Side-chain changes in a minibinder against a Beijerinckiaceae DUF2147 protein

A lone tryptophan stood out in the binding site on the target, a DUF2147 domain-containing protein from Beijerinckiaceae. The site consisted mostly of strands rich in aliphatic residues and glycine, together with a loop bearing an arginine and an aspartate. The binder had 72 residues and met this surface mainly through its first helix, the loop after it and its third helix.

Target sequence: MNHLTAAAAAIIAALSSPSVASPAGEWRIADGTANVAIRSCGANFCGYVSWAKDSDMIGKPVLISMKPNGDVWAGSIVNARDGQKYIGRMSLRGEQVLKVEGCVLGGMICGGQQWSRLK

Starting binder: NEEGLSEDEKEELLLRRLQQAIAQELFFGPSPEERAAEAAALRASGADLAQVPLSQEELEEMQREYSRRQQQ

Computed backbone of the complex, before any changes:
Amino acid sequence: MNHLTAAAAAIIAALSSPSVASPAGEWRIADGTANVAIRSCGANFCGYVSWAKDSDMIGKPVLISMKPNGDVWAGSIVNARDGQKYIGRMSLRGEQVLKVEGCVLGGMICGGQQWSRLK
Amino acid sequence: NEEGLSEDEKEELLLRRLQQAIAQELFFGPSPEERAAEAAALRASGADLAQVPLSQEELEEMQREYSRRQQQ
């Protein structure tokens, strides 16, 4: 009785590594004075100050309900100091750069920053 | 009329100034008091207006001016 032991040697776990780039992670803002941790919040992404030169800002929300829409996430941006709210959008520029835009006047005037991924 | 710039050039400078102000205001930085003091010092020193942080009132005034220009 011969048992043919097919050496299915390599279960290539690499084929089941579904990690993909996402906005989740830790990001340094453009002027380097703070970091933002972005995490899932329901079906969306939310961002909170994880570090700041002004430690009173730590823990404050700055990205709210960033909803996926293709390659862009859209929701609200909040200035942590004064509570000013903007129409917000963000998108990945490669895996290491996050473009973040805020708009006023119903989207007529927009300004933006590029954030650098830390983690 | 002020010379040296067309109306299109003036509108573009206003828009650029507003976009830079929004970009700078998106998140956080010095306290409101520190920011106002820095803006006053920069203005007194003759700094480029594009580099001076705007107060809330100044930002709103510039937005109204931009809206007026679009009304045509």
């Amino acid at each position: 009785m011969n048992h043919l032991t097919a050496a299915a040697a390599a279960i290539i776990a690499a084929l089941s590594s579904p990690s993909v780039a996402s906005p989740a992670g830790e990001w340094r803002i453009a002027d380097g004075t703070a970091n933002v941790a972005i995490r899932s919040c329901g079906a969306n992404f939310c961002g909170y100050v994880s570090w700041a030169k002004d430690s009173d800002m730590i823990g404050k929300p700055v990205l709210i309900s960033m909803k996926p829409n293709g390659d862009v996430w859209a929701g609200s941006i909040v200035n942590a100091r004064d509570g000013q709210k903007y129409i917000g959008r963000m998108s990945l520029r490669g895996e290491q750069v996050l473009k973040v835009e805020g708009c006023v006047l119903g989207g007529m005037i927009c300004g933006g920053q590029q954030w650098s991924r830390l983690k | 009329n002020e010379e040296g710039l067309s109306e299109d050039e003036k509108e573009e400078l206003l828009l650029r100034r507003l976009q830079q102000a929004i970009a700078q205001e998106l998140f956080f930085g010095p306290s409101p008091e520190e920011r106002a003091a820095e803006a006053a010092a920069l203005r007194a020193s003759g700094a480029d207006l594009a580099q001076v942080p705007l107060s809330q009132e100044e930002l709103e005034e510039m937005q109204r001016e931009y809206s007026r220009r679009q009304q045509q």

All structures and effects on binding described here were computed, and none was tested by experiment. Each step was applied to, and compared with, the best design up to that point, called the reference.

Step 1, Gln19Leu in the first helix, was predicted to impair binding. Glutamine had rested against target Cys110, whereas no reliable pose was obtained with leucine, so contacts could not explain the result. The starting design remained the reference.

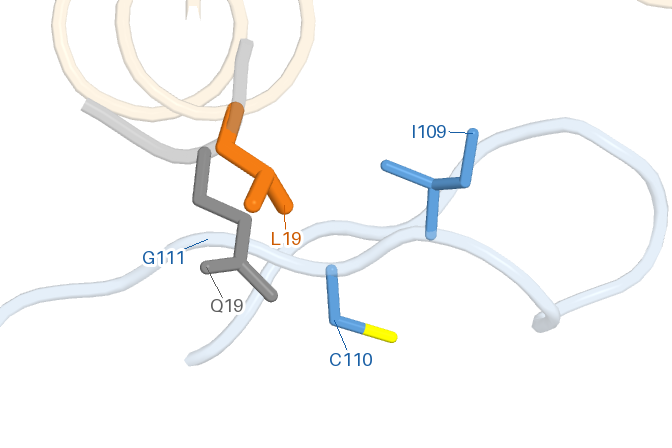
Gln19Leu beside target Ile109, Cys110 and Gly111, with the old side chain in gray, the new one in orange and target residues in blue. Only one of the repeated predictions is pictured each time, with dashes for its possible hydrogen bonds; only those that persist from model to model count as bonds in the text.

In step 2, Phe27Val was made in the binder's loop, and computed binding went up. The phenyl ring had lain against target Val62, Leu63, Ile77, Val100 and Trp115. Valine kept Val62 and Trp115, reached target Ile29 and Val36, and formed a hydrogen bond between its backbone and that of target Ala80. The smaller side chain may have let the loop settle into this pairing while still covering a hydrophobic patch. This variant became the reference.

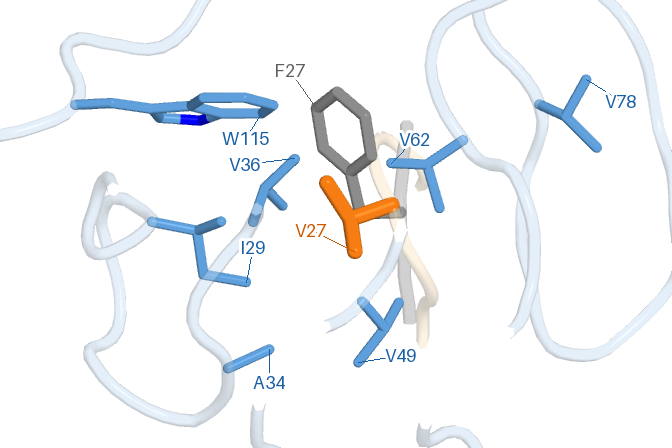
Phe27Val among target residues including Ile29, Val36, Val62 and Trp115.

Step 3 combined Glu25Arg + Phe28Val + Ser31Thr, at the end of the first helix and in the loop, and the modelled interface improved. Binder Glu25 had sat near the like charge of target Asp82. Arginine formed a salt bridge with that aspartate and a hydrogen bond to target Tyr86, retaining the backbone bond to target Asn79. Binder Phe28 had touched target Thr33, Ala34, Ala52, Met57 and Ala80, whereas valine made a backbone hydrogen bond to Asn79. Binder residue 31 lay against target Arg81 both before and after. Relief of charge repulsion was a plausible contribution, but no change was isolated, and all three were carried forward.

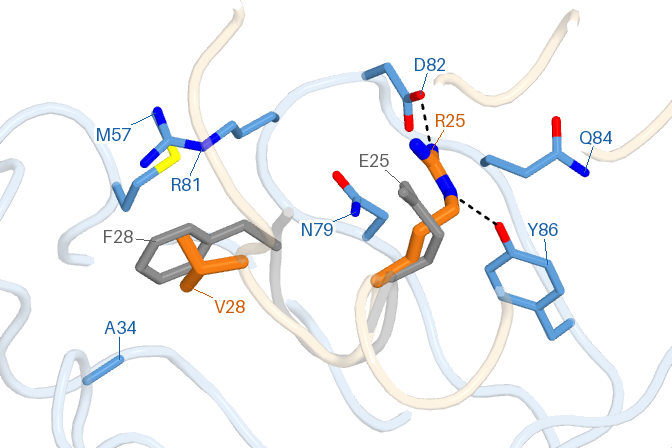
Glu25Arg and Phe28Val with target residues including Met57, Asn79, Asp82 and Tyr86.

Leu15Met, in the first helix, was predicted to be tolerated in step 4. Leucine had leaned on target Ile109, which the more flexible methionine only grazed. A close fit here appeared to matter little, and the reference kept leucine.

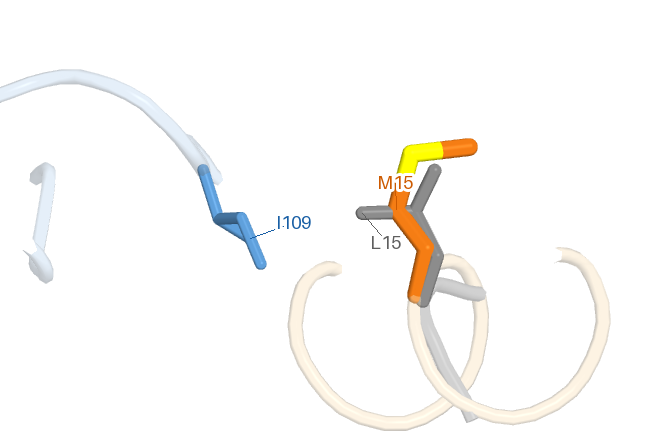
Leu15Met next to target Ile109.

Step 5 placed Leu26Ser + Gly29Tyr + Thr31Gln in the loop, and computed binding went down. Binder Leu26 had fitted against target Ile77, Glu101 and Gly102, with a backbone hydrogen bond to target Gln113. Serine merely brushed target Ile77, Val78 and Asn79. Binder Tyr29 kept the backbone bond to target Arg81 and added packing against it, while binder Gln31 stayed on Arg81 and gained a hydrogen bond to target Asp54. Losing the leucine's nonpolar bulk may have outweighed these additions, although the effects could not be separated. None of the changes was kept.

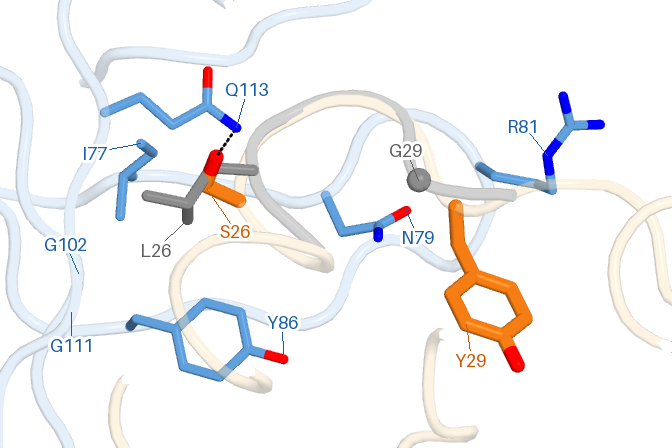
Leu26Ser and Gly29Tyr with target residues including Ile77, Arg81, Gly102 and Gln113.

With Leu26Gly alone, in step 6, the modelled interface deteriorated. Glycine gave up the leucine's packing and its backbone hydrogen bond, leaving faint contact with target Asn79 and Gln113. Removing the side chain probably left target surface uncovered and made the loop more flexible. Leucine stayed in the reference.

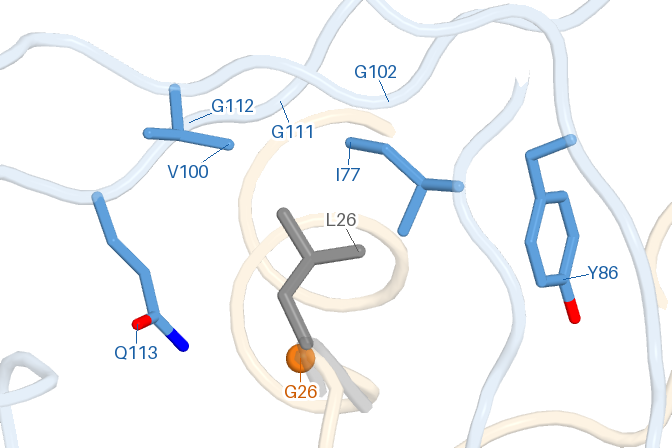
Leu26Gly with target residues including Ile77, Val100, Gly102 and Gln113.

Step 7 introduced Leu59Phe in the third helix, and computed binding went up sharply. Leucine had rested on target Tyr86, yet phenylalanine only skimmed target Gln84, Tyr86 and Val104. Elsewhere, binder Ile22 regained contact with Tyr86, binder Gln56 hydrogen-bonded to Gln84, and binder Tyr66 met target Met108. Binder Arg25 lost its salt bridge and its hydrogen bond to Tyr86, and binder Val27 lost contact with target Ile77. The ring's own contacts did not explain so large a gain, which may have reflected a shift in how the helices sat on the target. The variant was adopted as the reference.

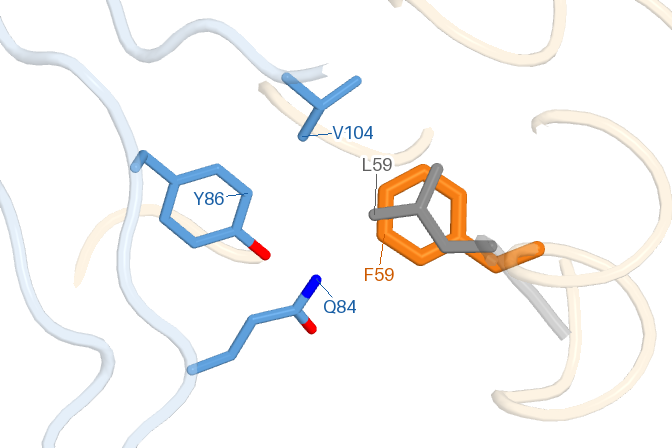
Leu59Phe near target Gln84, Tyr86 and Val104.

The Leu26Asn variant of step 8 was expected to be a weaker binder. Of the leucine's target partners, Ile77, Glu101, Gly102 and Gln113, asparagine retained only Gln113, and binder Val28 lost its backbone bond to target Asn79. Because asparagine is close to leucine in size but polar, the result suggested that this loop position needed hydrophobic character as well as volume. The change was discarded.

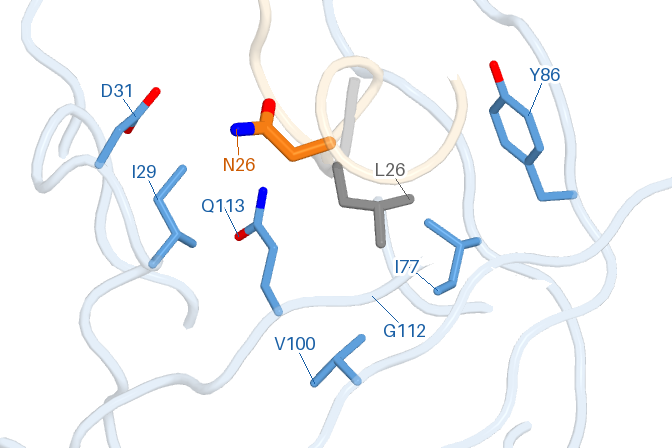
Leu26Asn with target residues including Ile77, Tyr86, Val100 and Gln113.

Step 9, Leu18Ala in the first helix, was predicted to be damaging. Both side chains touched target Ile109, so no partner was lost outright. A methyl group presumably buried less of that isoleucine than the branched leucine did. The reference was unchanged.

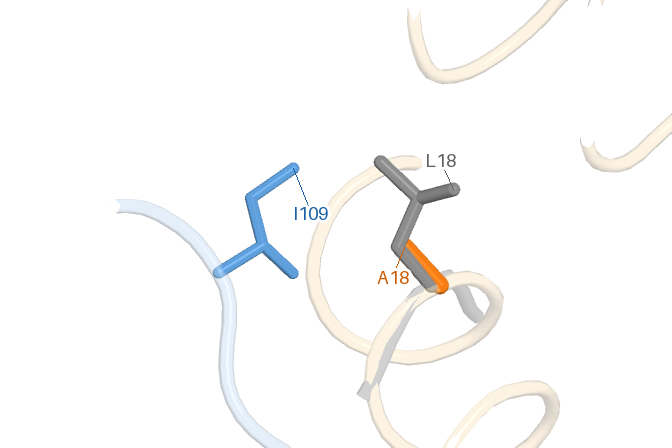
Leu18Ala next to target Ile109.

Gln70Arg, near the binder's C-terminus in the third helix, left computed binding about level in step 10. Arginine lay along target Met108, which glutamine had scarcely reached. The fuller contact brought no evident benefit, perhaps because it lay at the rim of the interface, and glutamine was retained.

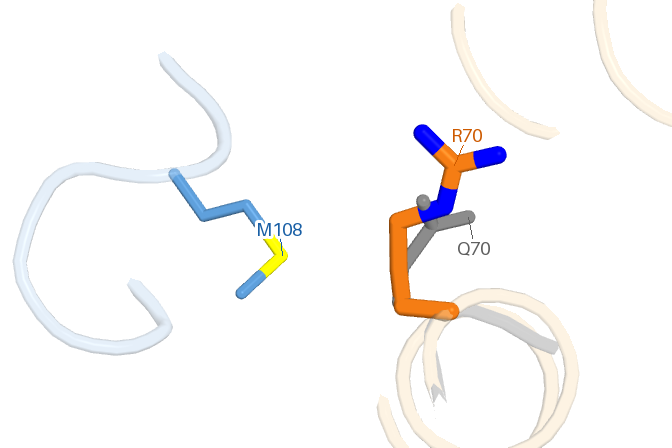
Gln70Arg next to target Met108.

In step 11, the loop change Pro30Leu was predicted to be neutral. Proline and leucine each made only glancing contact with target Arg81. Neither the rigid ring nor the larger hydrophobic group seemed to offer an advantage, and the reference kept proline.

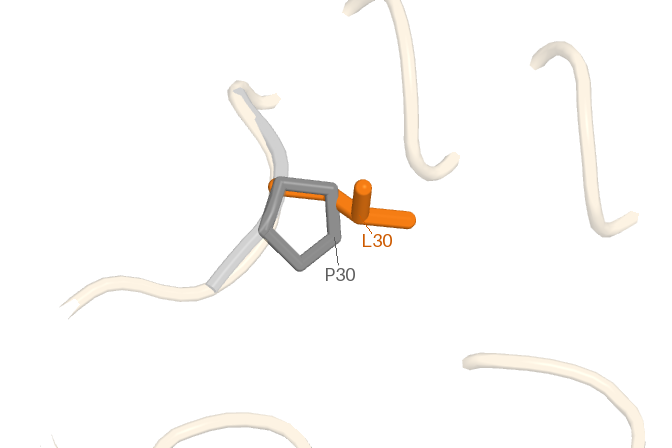
Pro30Leu, with no target residue near enough to be drawn.

Step 12 made the first-helix change Gln19Arg, and the modelled interface neither improved nor deteriorated appreciably. The packing of glutamine on target Cys110 gave way to light contact with target Ile109, Cys110 and Gly111. Unlike leucine in step 1, a long side chain with a polar tip appeared acceptable, as might be expected at a partly exposed position. The change was not carried forward.

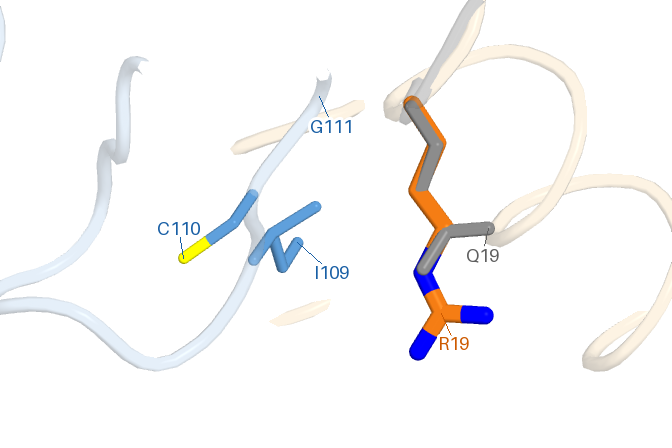
Gln19Arg beside target Ile109, Cys110 and Gly111.

Arg25Ile, at the end of the first helix, was predicted to impair binding in step 13. Isoleucine preserved both the backbone bond to target Asn79 and the packing on target Tyr86. The differences lay elsewhere: binder Ile22 lost Tyr86, binder Ala23 lost target Gly111, and binder Leu26 lost its backbone bond to target Gln113. New contacts, including a salt bridge from binder Glu34 to target Arg81, apparently did not compensate. A β-branched residue may have disturbed the helix end and its neighbours, and arginine was kept.

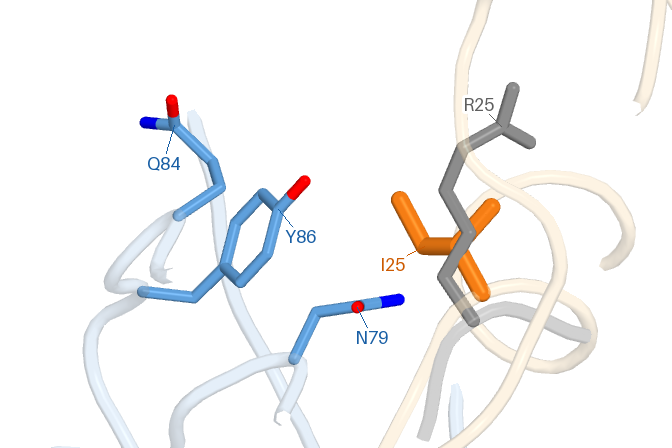
Arg25Ile with target Asn79, Gln84 and Tyr86.

Step 14, Ala23Gln in the first helix, had little effect on computed binding. Glutamine lost the alanine's contact with target Gly111 but maintained the backbone hydrogen bond to target Gln113. That bond does not require a particular side chain, which may explain the tolerance. Alanine remained in the reference.

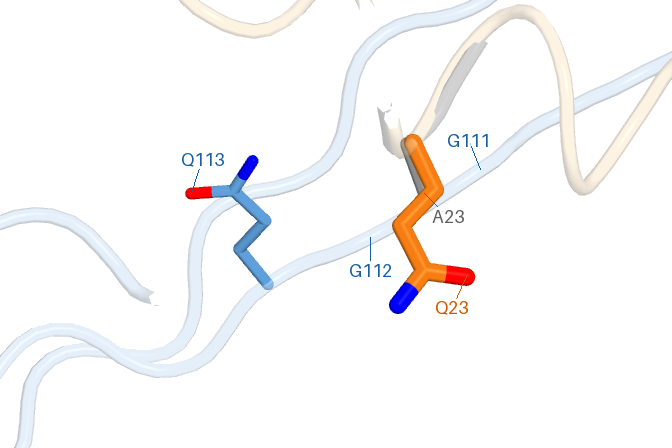
Ala23Gln beside target Gly111, Gly112 and Gln113.

The loop variant Thr31Gln, in step 15, was expected to bind about as well as the reference. Either residue lay against target Arg81, and threonine was retained. Although the reference had changed since step 5, this result suggested that the predicted loss there had come from the other two changes.

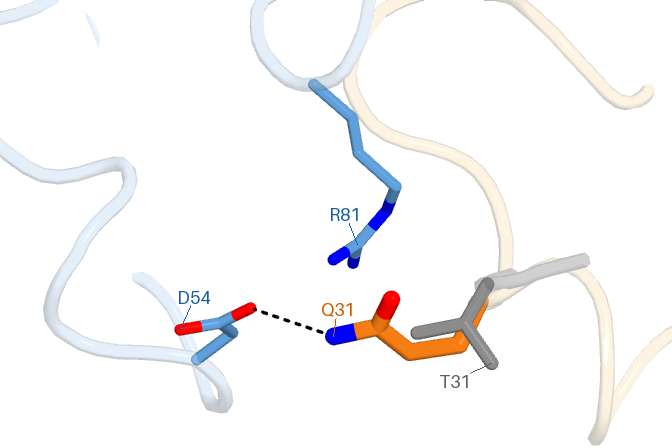
Thr31Gln with target Asp54 and Arg81.

In step 16, Ile22Phe was made in the first helix, and the modelled interface deteriorated severely. Isoleucine had nestled among target Tyr86, Gly102, Val104, Ile109, Cys110 and Gly111. Phenylalanine reached target Cys103 but lost Ile109 and Gly111. Binder Leu15, Gln19 and Leu26 also came away from target Ile109, Cys110 and Glu101, respectively. Glycines allow a helix to approach a strand closely, and the bulky ring probably pushed this helix out of such a fit. The change was rejected.

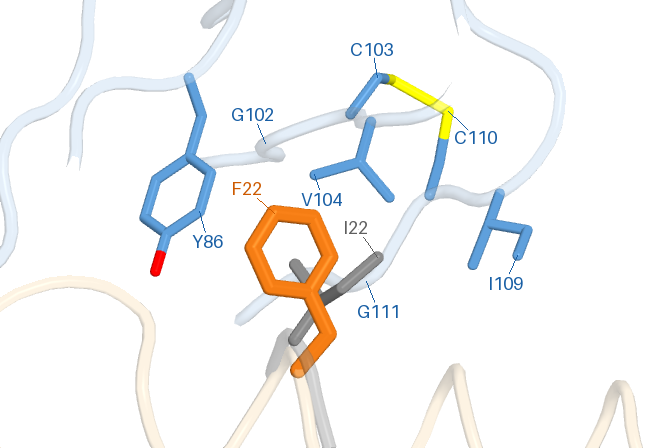
Ile22Phe among target residues including Tyr86, Gly102, Val104, Ile109 and Cys110.

Leu15Arg, in the first helix, was predicted to be tolerated in step 17. Like leucine, arginine lay against target Ile109, presumably through the aliphatic part of its side chain. Together with the methionine variant, this indicated a position that accepted quite different long side chains. The reference stayed as it was.

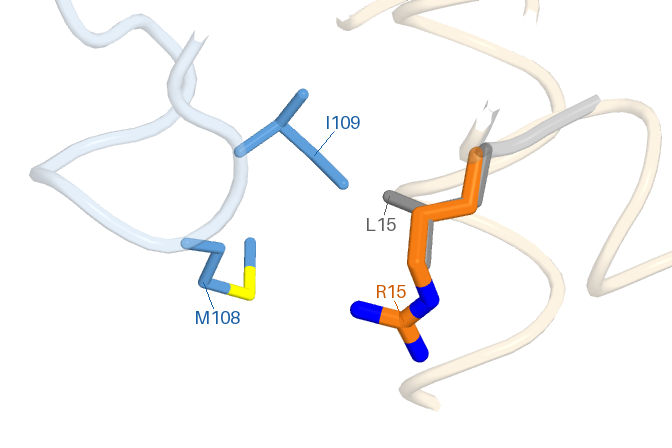
Leu15Arg near target Met108 and Ile109.

With Gln19Lys in step 18, computed binding was essentially unchanged. Lysine behaved much as arginine had, trading the packing on target Cys110 for a loose approach to target Ile109, Cys110 and Gly111. This supported the inference that long polar side chains were interchangeable at this first-helix position. Glutamine was kept.

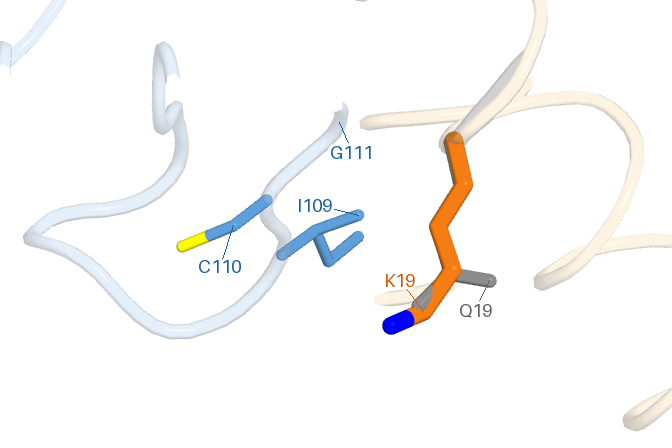
Gln19Lys beside target Ile109, Cys110 and Gly111.

Step 19 combined Ala23Tyr + Leu26Trp + Phe59Gln, across the first helix, loop and third helix, and the variant was expected to be a much weaker binder. Binder Tyr23 kept the backbone bond to target Gln113 and leaned on that residue instead of target Gly111. Binder Trp26 retained the leucine's packing partners and spread onto target Val100, Gly111 and Gly112, but lacked the backbone bond to Gln113. Binder Gln59 grazed target Gln84 and Tyr86 and no longer reached Val104. Crowding by the two large rings, loss of the phenylalanine, or both could have been responsible. None of these changes was made alone, and none was kept.

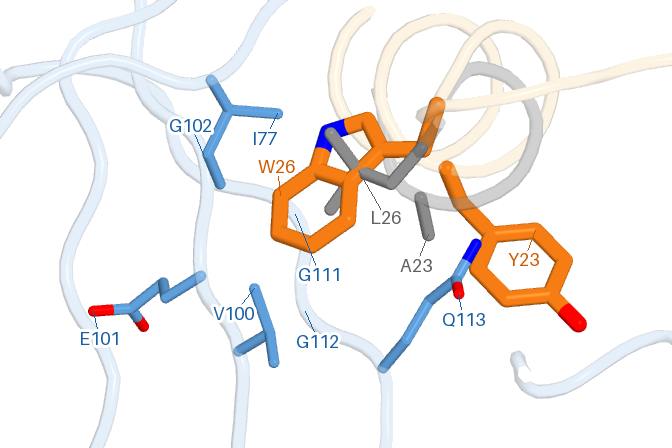
Ala23Tyr and Leu26Trp with target residues including Ile77, Val100, Gly111 and Gln113.

The best design overall was the reference established in step 7, which carried Glu25Arg + Phe27Val + Phe28Val + Ser31Thr + Leu59Phe. It was predicted to bind far better than the starting design, and its interface was modelled with confidence.

Final binder: NEEGLSEDEKEELLLRRLQQAIAQRLVVGPTPEERAAEAAALRASGADLAQVPLSQEEFEEMQREYSRRQQQ

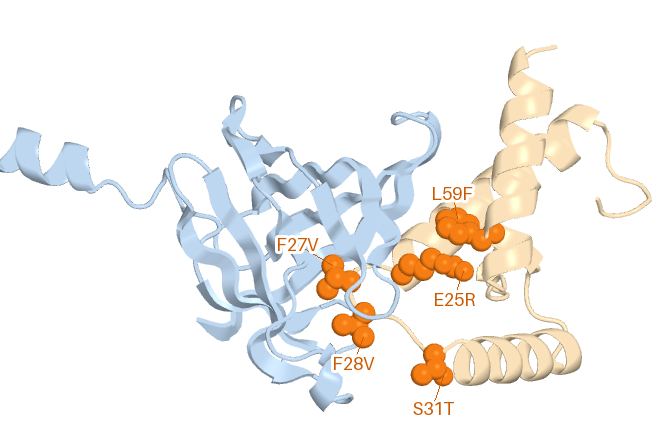
The whole final complex, with the target in pale blue, the binder in pale orange and the side chains that differ from the start as orange spheres.

The predictions favored a binder that laid medium-sized aliphatic side chains on the target's strands. Binder Leu18 covered target Ile109, binder Ile22 fitted the surface around target Gly102, Val104 and Gly111, and binder Leu26 lay between target Ile77 and Gln113. At binder position 27, valine was preferred to phenylalanine against target Val62 and Trp115. Backbone hydrogen bonds surrounded this core, linking binder residues 23 and 26 to target Gln113, and binder residues 25, 27, 28 and 29 to the target stretch from Asn79 to Arg81. Phenylalanine was strongly preferred to leucine at binder position 59, possibly through an indirect effect. Arginine was preferred to isoleucine at binder position 25, while its advantage over glutamate was seen only together with Val28 and Thr31.

The predictions disfavored shortening binder Leu18 to alanine, enlarging Ile22 to phenylalanine, replacing Leu26 with a small or polar residue, and combining large aromatics at positions 23 and 26 with glutamine at 59. Binder position 19 was better served by glutamine, arginine or lysine than by leucine. Positions 15, 23, 30, 31 and 70 of the binder accepted the single changes tried without predicted gain, so they offered room for variation around a closely fitted aliphatic core.